Interviewer: The target is the transcriptional repressor RcnR from Citrobacter koseri.

Target sequence: MSHTIRDKQKLKARASKIQGQVVALKKMLDEPHECAAVLQQIAAIRGAVNGLMREVIKGHLTEHIVHQSDEVKREDDLEVILKVLDSYIK

Starting minibinder: HLSRLERFALDVIEVLGASSDPNSDDPEGVTVLPMPANPDITYLSIVFPGDVEAVLRVVRRVAEKHGVDLEVVEEQPEKDGDPALLVVEARPRQ

This is the structural model for those sequences.
Amino acid sequence: MSHTIRDKQKLKARASKIQGQVVALKKMLDEPHECAAVLQQIAAIRGAVNGLMREVIKGHLTEHIVHQSDEVKREDDLEVILKVLDSYIK
Amino acid sequence: HLSRLERFALDVIEVLGASSDPNSDDPEGVTVLPMPANPDITYLSIVFPGDVEAVLRVVRRVAEKHGVDLEVVEEQPEKDGDPALLVVEARPRQ
């Protein structure tokens, strides 16, 4: 997980963009004949969520692998991220 | 040729100095969400650091310039490190 205030603000901004997309999706669902647009919006939201996940993973690797000098902690943190990747990539 | 809503959206992006790139790390951004089956409706989702009321005033001014009616769908002020969020529904004025 990202540790700096600036990194957290960037992640929150990405989350807020996803929130806005979801708000618009709900309005699209109220409109008849927008099925293709709804599907397109869902795909965009999925891409935005994947982008957010990628940024979180990058932050975790940077903080806990690259900048961690303790070998045991580095190995422990790597195992955590490998389990996440195994679950994500199947 | 661009529609009135498309020109409105581009002008909002320009006036706010905002990025429309979804991959940008910039905390500011305008997302334009058109309705293909109903071209008389577009949603704008705006994430912006600062005062949401000031951003809304700017968006309303641009809307008047283009003859666009707005409905505020979501308005969340900046809080606890979260940027402000504004979602509007835009329709051309009849």

Designer: Every structure and outcome here is computed, with no laboratory measurement behind it.

Interviewer: The first trial is S24A+P27D+V30I+M35Q, in a loop and the first strand of a binder with no reliable placement on the target. Is predicted binding preserved?

Designer: No, it's probably reduced, so the start remains the baseline. The variant has no reliable placement either, leaving no contacts to explain this.

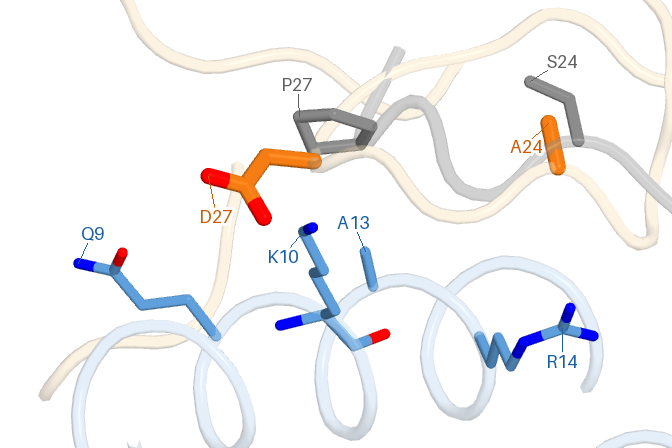
P27D and S24A near target Lys10 and Arg14, with old side chains gray, new ones orange and target residues blue. Each close-up shows one of several predicted models, with close polar atoms joined by dashes; the discussion ignores those that don't recur across predictions.

Interviewer: How does P22W+N23W+S24D, all in that loop, compare with the baseline?

Designer: It's predicted to bind about the same and isn't kept. With these aromatics and an acid, its position remains uncertain.

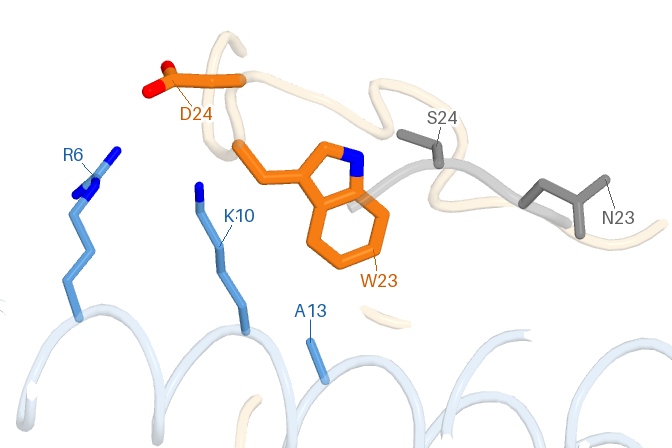
S24D and N23W near target Arg6, Lys10 and Ala13, with the old binder overlaid on the new pose.

Interviewer: What's the verdict on I46V+V47T+Q76K, in the second and third strands?

Designer: Favorable: stronger predicted binding, and a new baseline with a defined pose. Thr47 rests against target Ser16 and Lys17, Lys76 grazes target Gln19, and Val46 makes no consistent contact. Threonine is shaped like valine but carries a hydroxyl, which may suit those polar neighbors, though no edit is isolated.

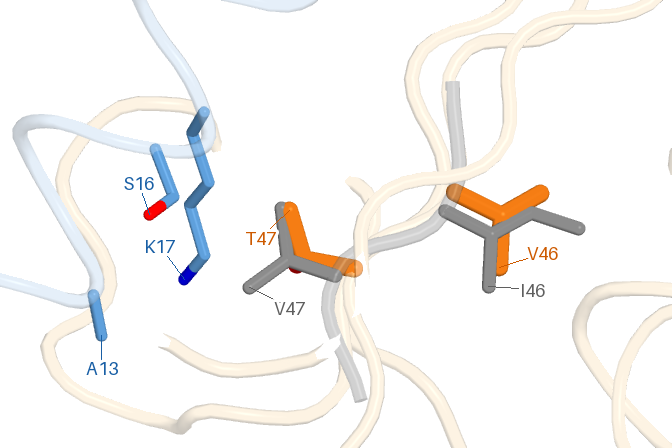
V47T and I46V with target Ala13, Ser16 and Lys17.

Interviewer: In N23S+D25Y+V73W+P83N, the original Asn23 backbone and Asp25 charge engage target Arg14, Val73 meets target Lys27, and Pro83 meets target Ala13 and Ser16. Weaker or stronger?

Designer: Far weaker, the prediction suggests, with no dependable pose. Removing Asp25's salt bridge could contribute, as could tryptophan's bulk.

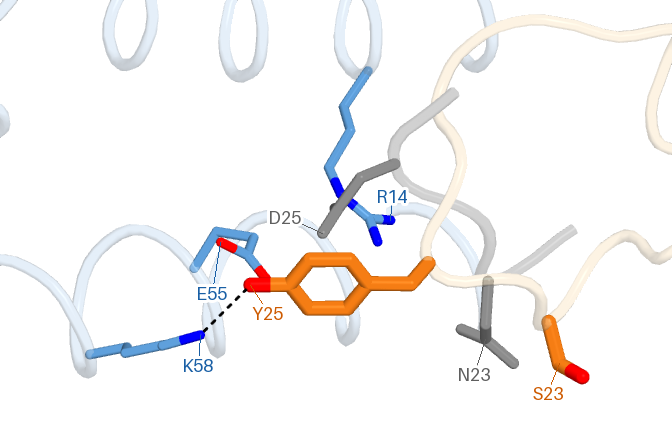
D25Y and N23S with target Arg14, Glu55 and Lys58, the old binder overlaid on the new pose.

Interviewer: Take S24Y+N38R+K76Y+V87P. Ser24 and Asn38 make backbone hydrogen bonds to target Lys17 and Glu34 respectively, Lys76 brushes target Gln19, and Val87 touches target Val23. Is binding preserved?

Designer: No, it's predicted to fall sharply, and the placement becomes uncertain. Proline lacks the backbone hydrogen used in strand pairing, so it may disrupt the fourth strand.

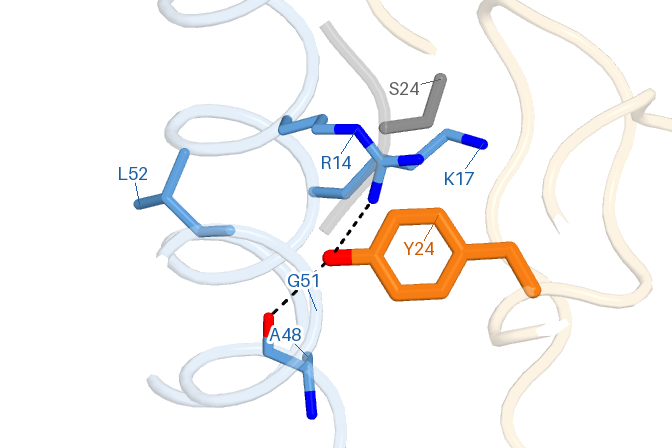
S24Y near target Arg14 and Lys17, with the old binder overlaid on the new pose.

Interviewer: L33V+V73Y+D82Q changes residues touching target Ala24, Lys27 and, lightly, Lys12 and Ser16. How does it compare?

Designer: It's modelled as weaker than the baseline. Val33 meets target Ala24, Met28 and Gln41, while Tyr73 and Gln82 lie against target Lys27 and Lys12. But binder Ala37 and Asn38 lose their backbone hydrogen bonds to target Glu34, which may outweigh the added packing.

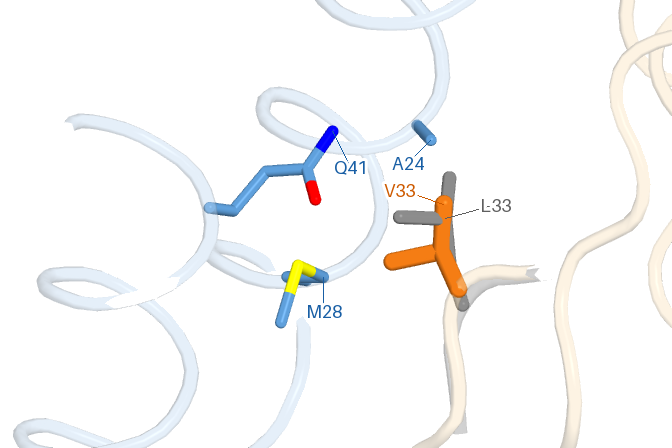
L33V with target Ala24, Met28 and Gln41.

Interviewer: What about S24Q+D26S+M35R? The Ser24 and Asp26 backbones bond to target Lys17, and Met35 lies against target Met28, Glu31 and Glu34.

Designer: Unfavorable: much weaker predicted binding, without a settled pose. Arginine might seem suited to those glutamates, but methionine's nonpolar packing may matter more. The loop edits could equally be responsible.

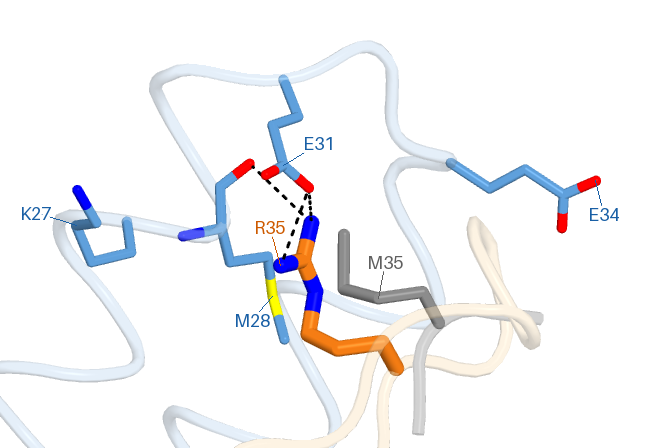
M35R with target Lys27, Met28, Glu31 and Glu34.

Interviewer: L33Y+P83L+L85Y enlarges Leu33 at target Ala24, Pro83 at target Ala13 and Ser16, and Leu85 at target Gln19 and Gly20. A weaker or stronger partner?

Designer: Much weaker, by prediction, and no longer reliably placed. Small residues let this target helix sit close to the binder, so larger side chains may push the two apart.

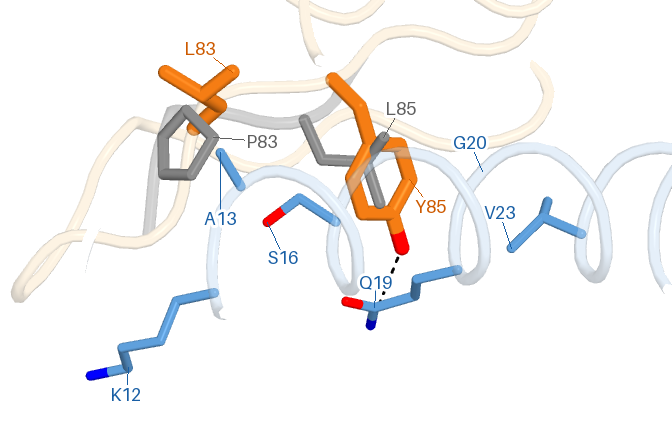
L85Y and P83L with target Ala13, Ser16, Gln19 and Gly20.

Interviewer: Does binding survive N23Y+Y43E+S45T+L85S? Asn23 bonds to target Arg14, Tyr43 covers target Ala24 and Lys27, and Ser45 and Leu85 meet target Gly20.

Designer: No, it's predicted to drop steeply, with no trustworthy pose. Replacing tyrosine and leucine with smaller polar residues plausibly strips packing from the sheet.

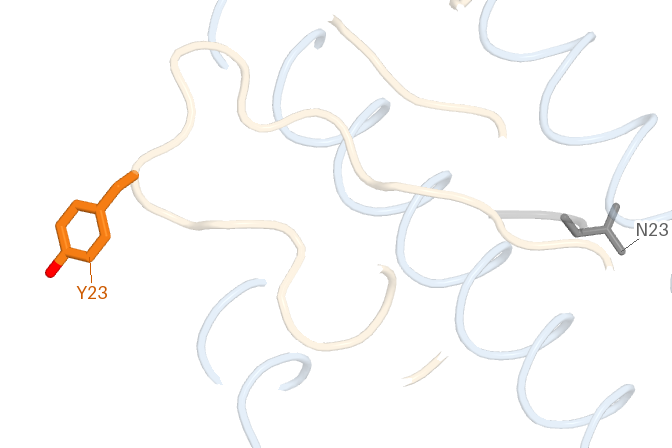
N23Y, with the old binder overlaid on the new pose.

Interviewer: N23D+L33Q+T47V+K76E alters Asn23 at target Arg14, Leu33 at target Ala24, Thr47 at target Ser16 and Lys17, and Lys76 near target Gln19. How does it bind?

Designer: Far more weakly than the baseline, in the prediction. Its placement is unresolved. Losing Thr47's hydroxyl is one candidate cause, but the edits can't be separated.

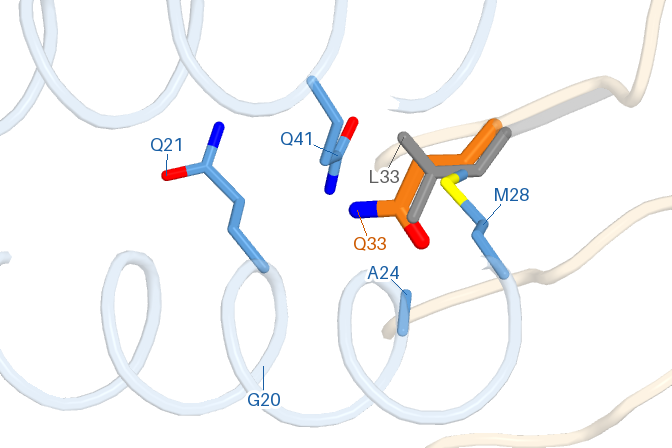
L33Q with target Gln21, Ala24, Met28 and Gln41.

Interviewer: What's the verdict on N23D+V46I+D82S? Asn23's backbone bonds to target Arg14, Val46 has no regular partner, and Asp82 skims target Lys12 and Ser16.

Designer: Favorable: stronger predicted binding, so this becomes the baseline. Asp23 keeps the backbone bond and adds salt bridges to target Arg14 and Arg54. Contacts at the other edited positions are unchanged, making charge pairing the likeliest reason, although N23D doesn't rescue the previous combination.

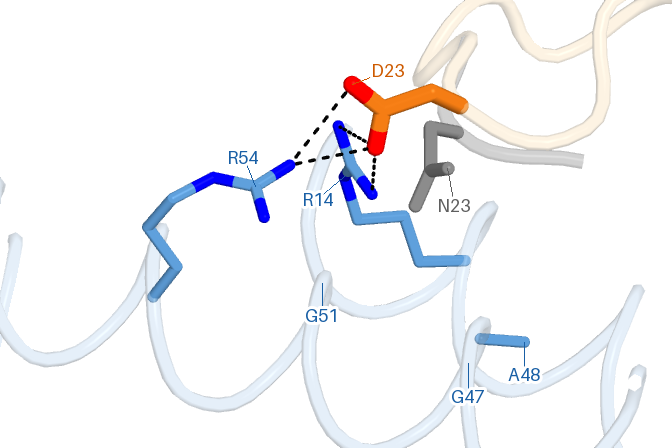
N23D with target Arg14, Gly51 and Arg54.

Interviewer: With D11E+S24D+A37S, helical Asp11 has no lasting contact, Ser24 bonds to target Lys17, and Ala37 touches target His33 and bonds to its neighbor Glu34. Weaker or stronger?

Designer: Weaker, it appears from the prediction. Asp24 gains a salt bridge to target Lys17, and Ser37 bonds to target Pro32's backbone in place of the old contacts. Meanwhile binder Asp23 loses its salt bridges, so the new pairing may come at a neighbor's expense.

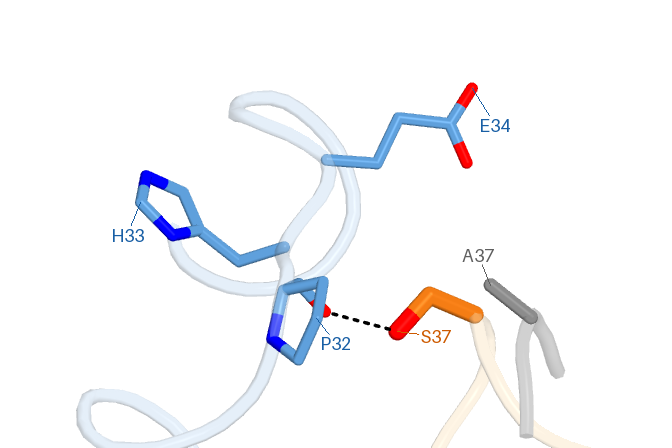
A37S with target Pro32, His33 and Glu34.

Interviewer: Is binding preserved in D23N+T47V+V58T? Asp23 pairs with target Arg14 and Arg54, Thr47 meets target Ser16 and Lys17, and helical Val58 has no stable contact.

Designer: No, predicted binding is greatly reduced. Asn23 disengages, and binder Ser24 and Asp26 lose their backbone bonds to target Lys17. Val47 keeps threonine's neighbors, and Thr58 stays uninvolved. The missing charge, the missing hydroxyl at 47, or both could be responsible.

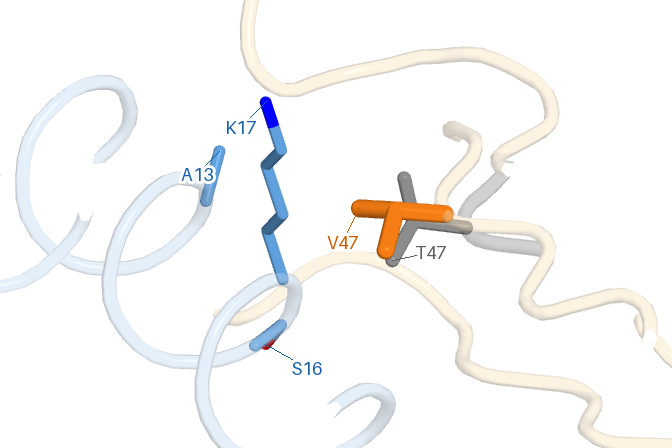
T47V with target Ala13, Ser16 and Lys17.

Interviewer: Describe how P27D+P34A+V52L+R61A compares. Pro27 grazes target Ala13, Pro34 grazes target Met28, and the others, in the second helix, lack consistent contacts.

Designer: It's predicted to bind more tightly and becomes the baseline. Asp27 forms a salt bridge with target Arg6 and leans on target Lys10, while the other new residues don't engage. Binder Leu33 and Met35 gain target Gln21, though Asp23 loses target Arg54. Another acid facing this basic stretch plausibly helps. P27D brings no evident gain in the first trial's combination, so it may need an established pose.

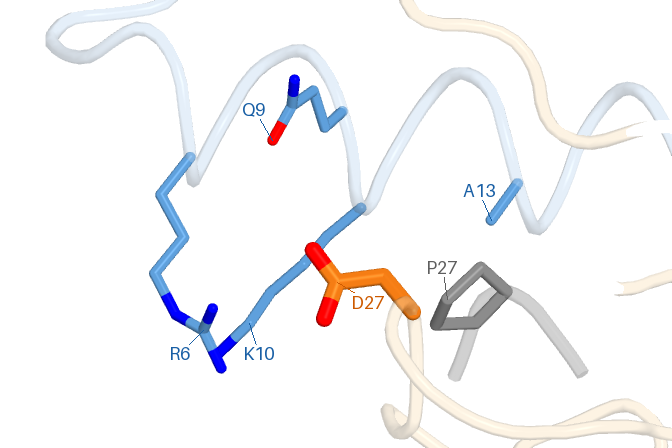
P27D with target Arg6, Gln9, Lys10 and Ala13.

Interviewer: And the verdict on D27I+D80Q+E89N? Asp27 pairs with target Arg6, Asp80's backbone bonds to target Lys12, and Glu89 pairs with target Lys27 close to target Glu31.

Designer: Indifferent: no real predicted change, so the baseline stays. Ile27 lies along target Arg6, Gln9 and Lys10, Gln80 keeps the backbone bond, and Asn89 hydrogen-bonds to target Glu31. New packing, relieved repulsion and binder Glu71 pairing with target Lys27 may offset the lost salt bridges.

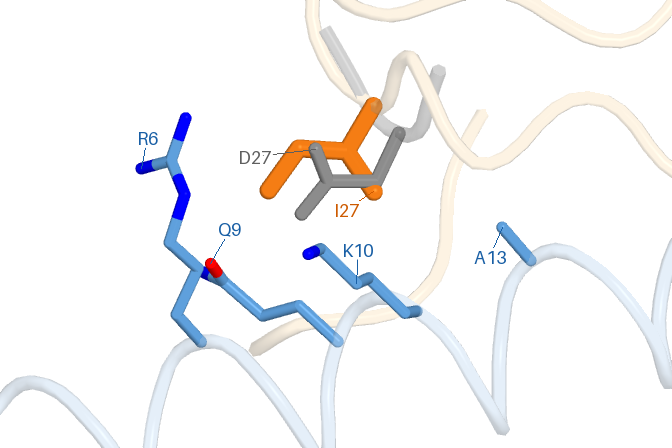
D27I with target Arg6, Gln9, Lys10 and Ala13.

Interviewer: M35Y+T47Q+V87Y replaces Met35 at target Gln21, Ala24 and Gln41, Thr47 at target Ser16 and Lys17, and Val87 at target Val23. Weaker or stronger?

Designer: Far weaker, as modelled, with no convincing pose. Each edit enlarges a side chain on the sheet, probably crowding the target helix.

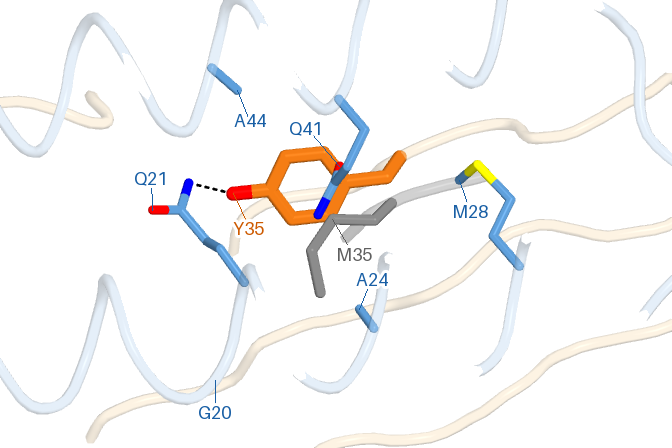
M35Y with target Gln21, Ala24, Met28 and Gln41.

Interviewer: Is binding preserved with S20A+R57S+V62I+D80N? Of these loop and helix residues, only Asp80 holds the target, through a backbone bond to its Lys12.

Designer: Yes, predicted binding is essentially preserved, and the baseline stands. Asn80 retains that bond, as glutamine does, suggesting the charge there is dispensable.

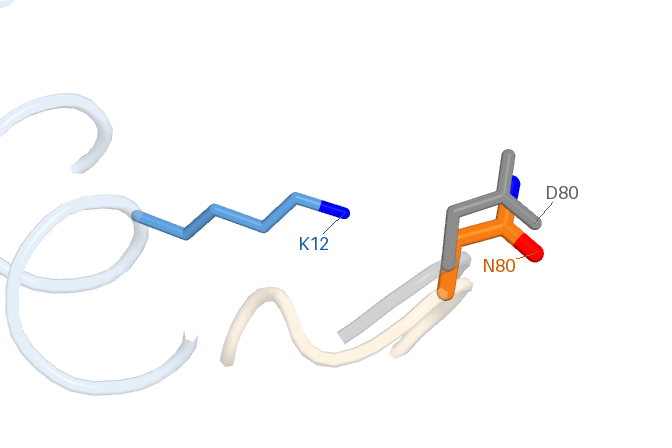
D80N with target Lys12.

Interviewer: Which design comes out best overall?

Designer: The one carrying N23D+P27D+P34A+V47T+V52L+R61A+Q76K+D82S. It's predicted to bind far better than the start, with moderate confidence in the interface.

Final sequence: HLSRLERFALDVIEVLGASSDPDSDDDEGVTVLAMPANPDITYLSITFPGDLEAVLRVVRAVAEKHGVDLEVVEEKPEKDGSPALLVVEARPRQ

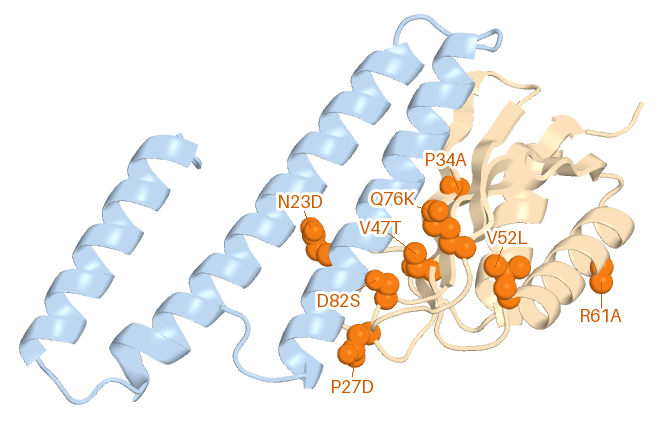
The final complex, with the target pale blue, the binder pale orange and side chains that differ from the start as orange spheres.

Interviewer: What does this target want from a binder?

Designer: The predictions favor an acidic loop against the target's basic stretch, with binder Asp23 and Asp25 at target Arg14, and binder Asp27 and Glu28 at target Arg6. Isoleucine appears tolerable at 27, and an extra acid at 24 is no assured gain.

They also favor a close-fitting sheet along the target helix from Ser16 to Met28. On the binder, that means small polar Thr47 and Ser45, with hydrophobic packing from Leu33, Met35, Tyr43, Val73, Leu85, Val87 and the loop's Pro83. At the edges, the backbones of binder Ala37 and Asp80 hold target Glu34 and Lys12.

They disfavor combinations that bulk up this face, trade its hydrophobic residues for polar ones, put proline at 87 or replace Thr47. Because the edits all come in groups, each preference for a single position remains an inference.